# Nanobody variants against V-type ATP synthase subunit F

The target was V-type ATP synthase subunit F from Bacillota.

Target sequence: MHMKLITDNRELALGSRLSGIQTREVDEHTDLSEEWNMAVEDTDLGVLYLSKHVAEALQEEIDTFRAKHHRPIVVVLPEQKEN

Starting nanobody, numbered sequentially along the chain: QVQLVESGGGLVQAGDSLRLSCAASGRTFRSRNLGWFRQALGKEREFVAVIMPIFDKTYYTDSVKGRFTISRDNAKNTVYLQMNSLKPEDTAVYYCARASGFSVERSRSPSGADYWGQGTQVTVSS

Co-folded model of the target and the binder:
């Protein structure tokens, strides 16, 4: 079982990669629906971490998915501050 | 279910200003990309402007840069298009749209919208 992070926050992405978490850093050119579909279709994925803004954007997908599936566990991270 | 309702269109003279509003209903407004497209008689629907809240960015088609400003009020679930220095070529039906995804490429394409308003007519006479 693997863990994955999808985030718009560069500092969080760097920290997660240093911790060995597979990380997708997204920006305004990223097809976020495609990234979501690839993540939830990965049968080896146990936990999917999303930063707050990414989770808000995907809320409909998350709600629909949770109603039908138990894995991956979708965890929304708290808002990160840039220093 | 998302509904988009445009208002603020009308008949104006060249050089005038007009402010369009797009009231969005539904749960997922704050982080979604919303924008404006327009369709002139006999033409295809074309991109005008989009506001992308997650990346804190706005994009405009070249012909409206410096004249049009897109903005949003999260408390009212409303997106605005302030149109200044209107020209006859701005005459069109203006549509509010919500992008089906997050990329600027998808948000600028009519095929990338999953919800449309009914449209509001803007007519600019010379």
């Amino acid at each position: 079982m693997h863990m994955k992070l999808i985030t718009d926050n560069r500092e969080l992405a760097l920290g997660s990669r240093l911790s060995g978490i597979q990380t997708r850093e997204v920006d305004e050119h990223t097809d976020l629906s495609e990234e979501w579909n690839m993540a939830v279709e990965d049968t080896d994925l146990g936990v999917l971490y999303l930063s707050k803004h990414v989770a808000e954007a995907l809320q409909e997908e998350i709600d629909t998915f949770r109603a039908k599936h138990h894995r991956p566990i979708v965890v929304v991270l708290p808002e990160q501050k840039e220093n | 279910q998302v509904q988009l309702v445009e208002s603020g269109g009308g008949l104006v003279q060249a050089g005038d200003s007009l402010r369009l509003s797009c009231a969005a209903s539904g749960r997922t407004f704050r982080s979604r990309n919303l924008g404006w497209f327009r369709q002139a008689l006999g033409k295809e629907r074309e991109f005008v402007a989009v506001i992308m809240p997650i990346f804190d960015k706005t994009y405009y088609t070249d012909s409206v840069k410096g004249r049009f400003t897109i903005s949003r009020d999260n408390a009212k679930n409303t997106v605005y298009l302030q149109m200044n220095s209107l020209k006859p070529e701005d005459t069109a039906v203006y549509y509010c749209a919500r992008a089906s995804g997050f990329s600027v490429e998808r948000s600028r394409s009519p095929s990338g919208a999953d919800y449309w308003g009914q449209g509001t007519q803007v007519t600019v006479s010379s």

None of these binders was made or tested, and all structures and binding effects are computed predictions.

## CDR2, CDR3 and the target's acidic loop

The first variant changed serine 103 to alanine and valine 104 to leucine, and was predicted to bind less well than the starting design. Both CDR3 residues had rested against target His29, and Val104 also made a backbone hydrogen bond with target Glu28. The variant could not be placed reliably on the target. Losing a hydroxyl or lengthening the neighbouring side chain may have disturbed the loop, and the starting design remained the baseline.

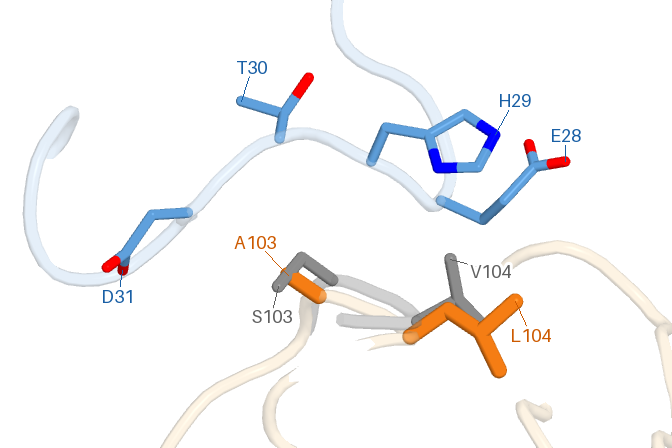
Serine 103 to alanine and valine 104 to leucine near target Glu28, His29, Thr30 and Asp31, with old side chains in gray, new ones in orange and target residues in blue. Each close-up shows one of several predicted models, with close polar atoms joined by dashes; the discussion ignores those that don't recur across predictions.

Mutating threonine 28 to asparagine, phenylalanine 55 to isoleucine and arginine 98 to tyrosine greatly weakened predicted binding. In the binder, Thr28 of CDR1 had only grazed target Glu60, Phe55 of CDR2 had lain across target Val26, Asp27 and Glu28, and Arg98 of CDR3 had formed a salt bridge with Glu60. No dependable pose emerged. Losing the ring or the charge could have contributed, but the effects were inseparable.

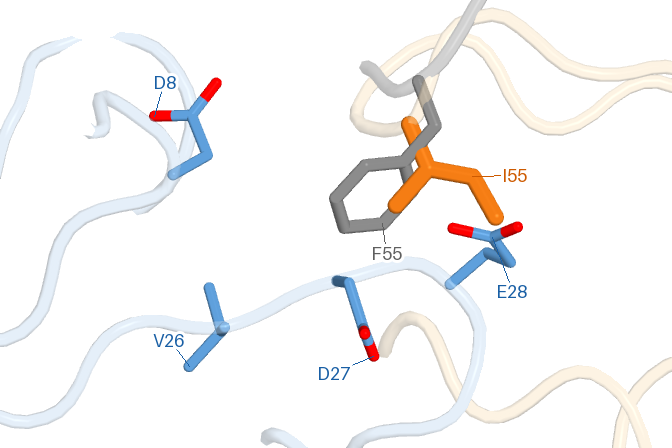
Phenylalanine 55 to isoleucine, laid onto the earlier pose, with target Asp8, Val26, Asp27 and Glu28.

For glycine 101 to leucine, the computed effect on binding was favorable. This CDR3 glycine had made no consistent contact, whereas leucine packed against target Ser33, at the start of a helix. The added surface, or a less flexible loop, presumably outweighed the loss of packing between binder Val104 and target His29. This variant became the baseline.

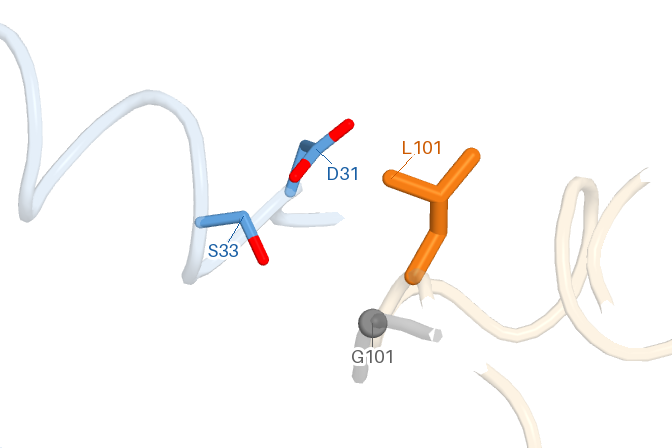
Glycine 101 to leucine beside target Asp31 and Ser33.

The next change was phenylalanine 55 to tyrosine with lysine 57 to histidine, and the modelled hold on the target was much looser. Binder Phe55 had covered target residues 26 to 28, while Lys57, also in CDR2, had packed against target Glu28 and formed a salt bridge with it. The variant's position was uncertain. A shorter, mostly uncharged histidine would be a poor substitute in that bridge, although it was not tried alone.

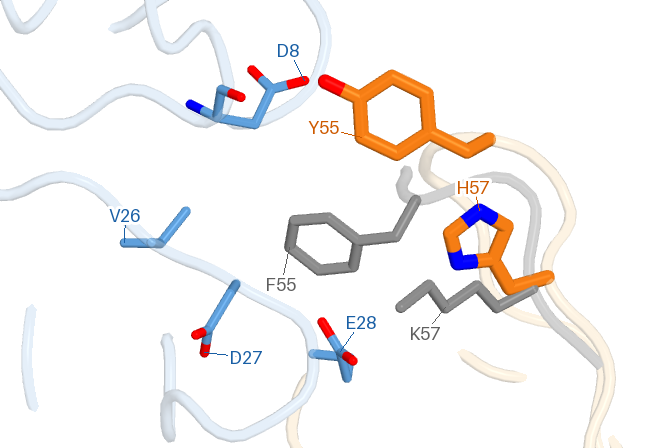
Phenylalanine 55 to tyrosine and lysine 57 to histidine, laid onto the earlier pose, with target Asp8, Val26, Asp27 and Glu28.

Introducing threonine 28 to asparagine, tyrosine 59 to arginine and serine 100 to aspartate sharply decreased the predicted affinity. In the baseline, binder Thr28 packed on and hydrogen-bonded to target Glu60, while Tyr59 of CDR2 and Ser100 of CDR3 only brushed target Glu28 and Ser33, respectively. No reliable complex was obtained. Aspartate may have been unwelcome near such an acidic surface, but any of the mutations could have been responsible.

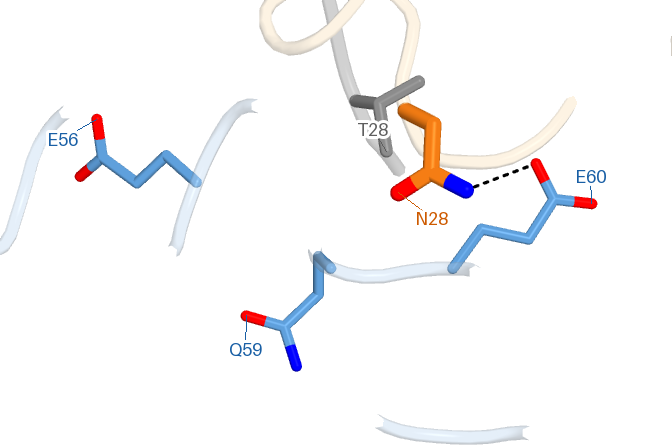
Threonine 28 to asparagine near target Glu56, Gln59 and Glu60.

After phenylalanine 55 to arginine and serine 103 to asparagine, predicted binding was far worse than that of the baseline. The binder's original residues had packed on the same target loop, Phe55 against residues 26 to 28 and Ser103 against His29. Arginine might seem suited to the nearby carboxylates, but the variant had no well-defined pose from which to explain the result.

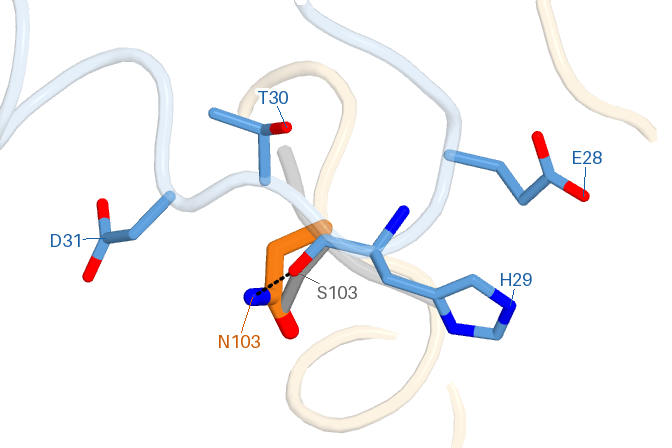
Serine 103 to asparagine beside target Glu28, His29, Thr30 and Asp31.

## CDR2 and the surrounding contacts

The predicted effect of phenylalanine 55 to tyrosine alone was to reduce binding. Tyrosine kept the packing on target Asp27 and Glu28 and hydrogen-bonded to the Asp27 backbone, but no longer touched Val26. Binder Arg32 gained salt bridges with target Glu60 and Glu61, while binder Ser31 and Ile54 lost their packing on target Ala57 and Asp8, respectively. The new polar contacts apparently did not repay the lost packing.

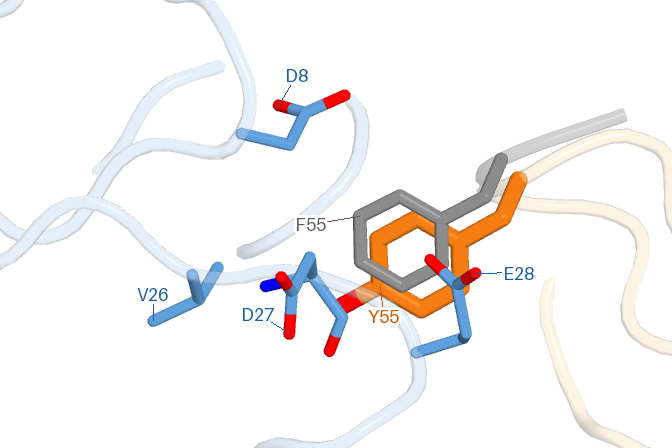
Phenylalanine 55 to tyrosine with target Asp8, Val26, Asp27 and Glu28.

Mutating arginine 30 to lysine had essentially no effect on predicted binding. Both side chains at this CDR1 position made only marginal contact with target Glu56. Exchanging one positive residue for another at the rim probably altered little, and the baseline was retained.

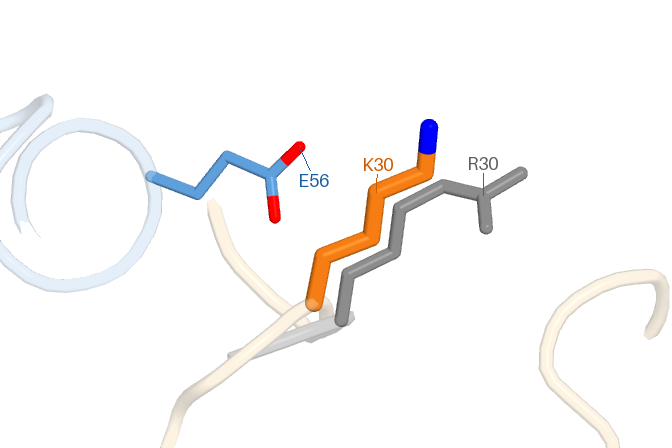
Arginine 30 to lysine near target Glu56.

For phenylalanine 55 to leucine, the computed effect was unfavorable. Leucine preserved hydrophobic character but offered less surface than the ring that had spanned target Val26, Asp27 and Glu28. That may have mattered, although the variant's placement was too uncertain to tell.

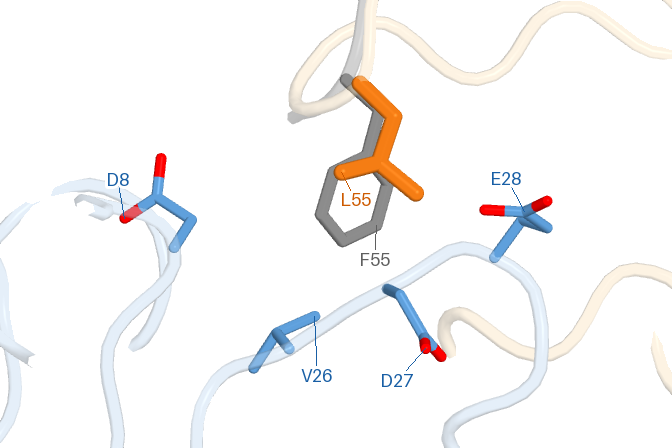
Phenylalanine 55 to leucine with target Asp8, Val26, Asp27 and Glu28.

With arginine 98 changed to alanine, the modelled hold on the target was looser. The salt bridge to target Glu60 disappeared, and alanine made no lasting contact. Binder Ser31 lost its hydrogen bond to target Glu56, and both it and Arg32 came off target Ala57. Binder Phe102 gained packing on target Asp8, His53 and Val54. Arg98 may therefore have helped hold CDR1 against the target helix in this baseline.

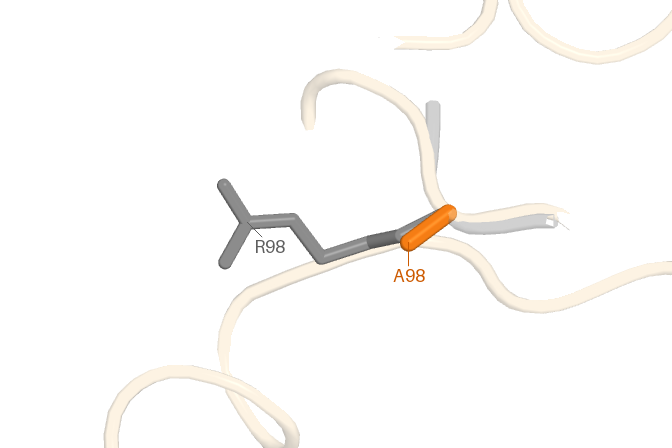
Arginine 98 to alanine, with the old binder laid onto the new pose and no target residue close enough to be drawn.

Introducing arginine 27 to histidine, isoleucine 54 to valine and arginine 106 to valine greatly decreased the predicted affinity. Arg27 of CDR1 had packed against target Asp63 and formed a salt bridge with it, Ile54 of CDR2 had packed on target Asp8 and His53, and Arg106 of CDR3 had skimmed target Asp31. No trustworthy pose was found. The variant both shed positive charge and shortened a packing residue, and either could have been costly.

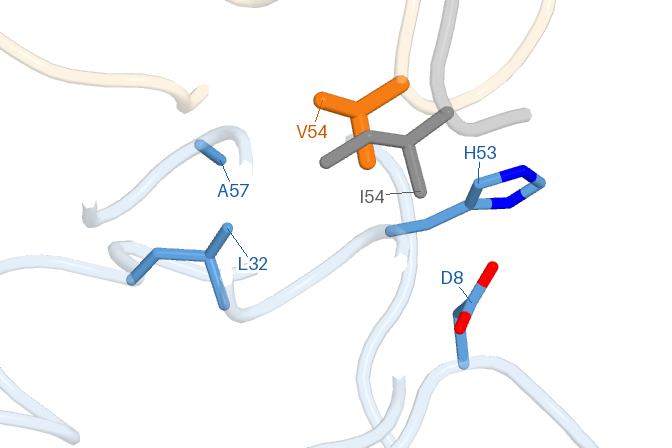
Isoleucine 54 to valine with target Asp8, Leu32, His53 and Ala57.

After threonine 28 to isoleucine, serine 31 to tyrosine and isoleucine 54 to threonine, predicted binding was worse than that of the baseline. Binder Ile28 lost the threonine's hydrogen bond and packing with target Glu60. Tyr31, in CDR1, still packed on target Glu56 but lost the serine's hydrogen bond to it and the contact with Ala57. Thr54 gave up packing on target Asp8 and only grazed His53 and Ala57. Binder Arg32 exchanged Ala57 packing for salt bridges to target Glu60 and Glu61, and Leu101 reached target Leu58, but these gains seemed insufficient.

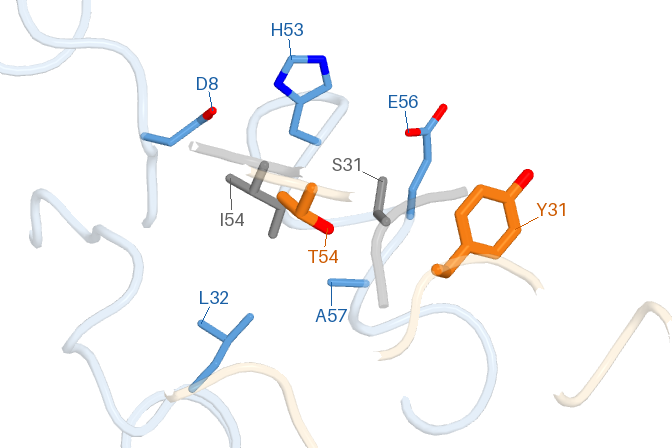
Serine 31 to tyrosine and isoleucine 54 to threonine with target Asp8, Leu32, His53, Glu56 and Ala57.

The variant combining arginine 32 to lysine, isoleucine 54 to leucine and phenylalanine 55 to arginine was predicted to improve binding, and became the baseline. The pose shifted. Binder Leu54 kept the contacts with target Asp8 and His53 and added Asp27, Glu28, Leu32 and Val54. Binder Arg55 formed salt bridges with target Asp8 and Glu82, and both packed on and hydrogen-bonded to His53, away from the loop that phenylalanine had covered. Lys32, in CDR1, left target Ala57 and only brushed Ser33.

Elsewhere, binder Ser31 traded its hydrogen bond to target Glu56 and packing on Ala57 for a hydrogen bond to Glu61. Binder Arg30 and Val104 gained packing on target Ala57 and His29, while Lys57 lost its salt bridge to target Glu28. Since Arg55 had fared badly alongside Asn103, its value probably depended on the accompanying mutations and the new pose.

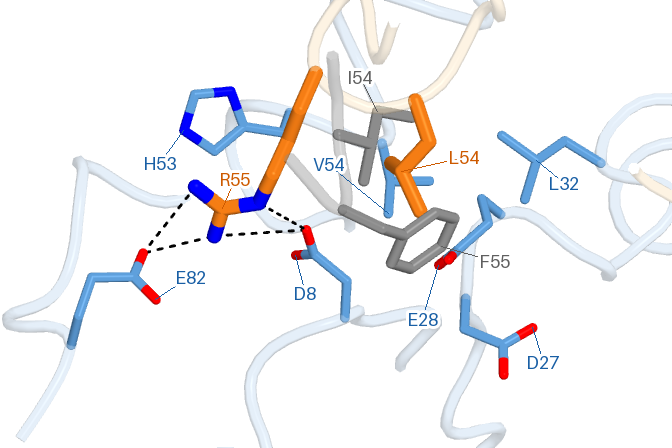
Isoleucine 54 to leucine and phenylalanine 55 to arginine with target Asp8, Asp27, Glu28, Leu32, His53, Val54 and Glu82.

## CDR1, CDR3 and the target's helices

Mutating arginine 30 to serine, leucine 54 to isoleucine and serine 103 to lysine greatly weakened predicted binding, and the pose shifted again. Binder Ser30 lost the arginine's packing on target Ala57 and Glu60. Ile54 retained only target Asp27 from the leucine's broad contact patch, and binder Arg55 detached from target His53. Where Ser103 had grazed target His29, Lys103 made backbone hydrogen bonds with Glu28 and Thr30 and packed on Asp31. Binder Leu101, Val104 and Glu105 also gained contacts, but the CDR3 gains apparently could not offset the losses in CDR1 and CDR2.

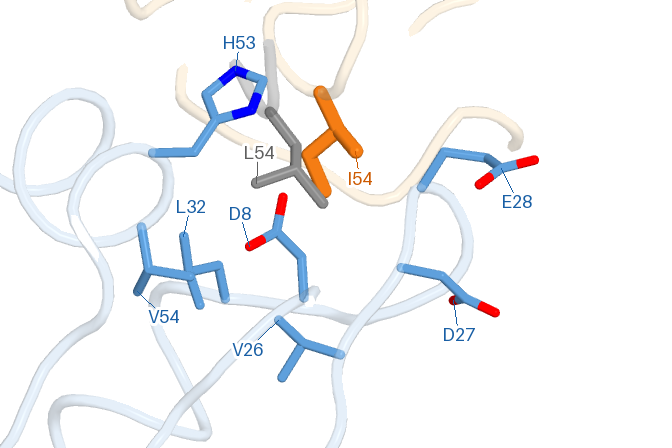
Leucine 54 to isoleucine with target Asp8, Val26, Asp27, Glu28, Leu32, His53 and Val54.

For threonine 28 to glycine with phenylalanine 102 to glycine, the computed effect was favorable, and both were carried forward. Binder Thr28 had packed on target Glu60, and Phe102 of CDR3 on target Asp31, whereas the glycines made only glancing contacts. Binder Ser31 gained hydrogen bonds to the backbone of target Ala57 and Glu60, and binder Pro53 packed on Ala57. Packing was lost between binder Arg30, Leu54 and Val104 and target Ala57, Leu32 and His29, respectively. Less bulk or greater backbone freedom may have let the loops settle, though neither glycine was examined alone.

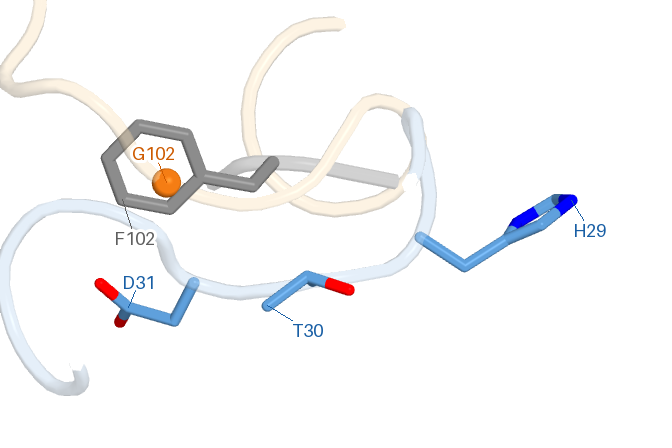
Phenylalanine 102 to glycine near target His29, Thr30 and Asp31.

The next change was leucine 101 to lysine, serine 103 to asparagine and alanine 113 to methionine, and the modelled hold was neither tighter nor looser. Binder Leu101 had packed on target Ser33 and made backbone hydrogen bonds with Leu32 and Ser33, while lysine only skimmed Asp31 and Glu34. Asn103 packed on target His29 as serine had, and CDR3 position 113 had no persistent contact before or after. Binder Leu54 gained packing on target Val26 and Leu32, but Ser31 lost its bonds to the target backbone, and Lys57 lost a restored salt bridge to target Glu28. The contacts did not readily explain the tie, and the baseline stood.

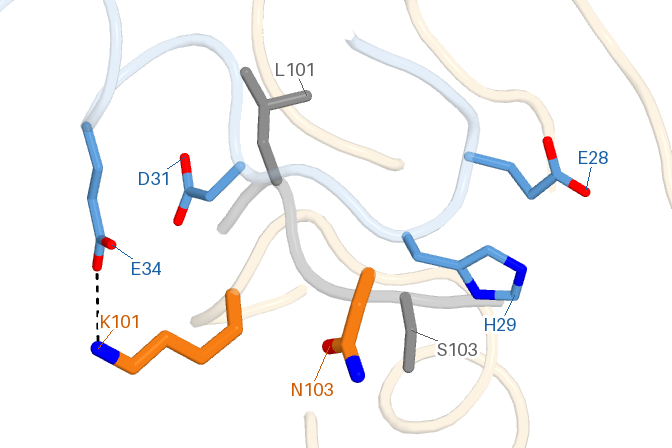
Leucine 101 to lysine and serine 103 to asparagine, with the old binder laid onto the new pose, near target Glu28, His29, Asp31 and Glu34.

## The whole interface

The best design carried Gly28, Lys32, Leu54, Arg55, Leu101 and Gly102. It was predicted to bind far better than the starting nanobody, with moderate confidence in the modelled interface.

Final sequence: QVQLVESGGGLVQAGDSLRLSCAASGRGFRSKNLGWFRQALGKEREFVAVIMPLRDKTYYTDSVKGRFTISRDNAKNTVYLQMNSLKPEDTAVYYCARASLGSVERSRSPSGADYWGQGTQVTVSS

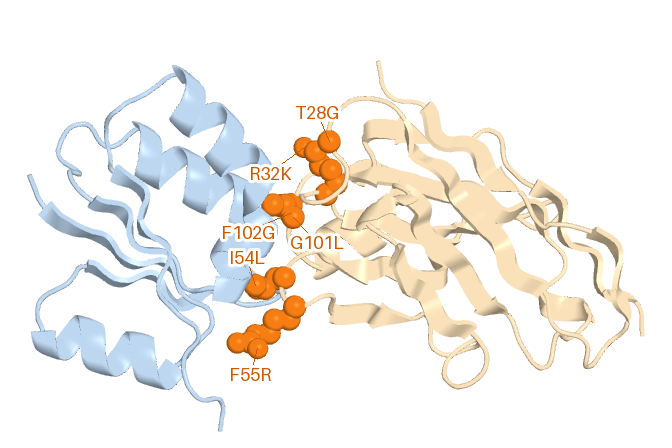
The final complex, with the target in pale blue, the binder in pale orange and side chains that differ from the start as orange spheres.

## What the target wants from a binder

The predictions favored a CDR2 that paired hydrophobic packing with positive charge. Binder Leu54 fitted among target Asp8, Asp27, His53 and Val54, while Arg55 reached target Asp8, His53 and Glu82. These are best kept together with Lys32, since none was shown to help alone. Target Glu28 was met by a cationic Lys57, a hydrogen-bonding Tyr59 and a nonpolar Met52.

In CDR1, the favored arrangement placed a small hydroxyl residue, Ser31, against target Ala57, Glu60 and Glu61, with the backbone of binder residues 29 and 30 also bonding to Glu60. In CDR3, Leu101 against target Ser33 was the only improvement traced to a single mutation, although a variant containing lysine there did about as well. Binder Val104 paired its backbone with target Glu28, Ser103 and Glu105 met target His29, and glycines at 28 and 102 were favored as a pair.

The predictions argued against removing Arg98 and against tyrosine or leucine at 55, at least in the earlier pose. Less directly, they discouraged valine, threonine or a return to isoleucine at 54, and stripping positive charge from loops facing this acidic surface. Extra salt bridges did not ensure better predicted binding when nearby packing was lost.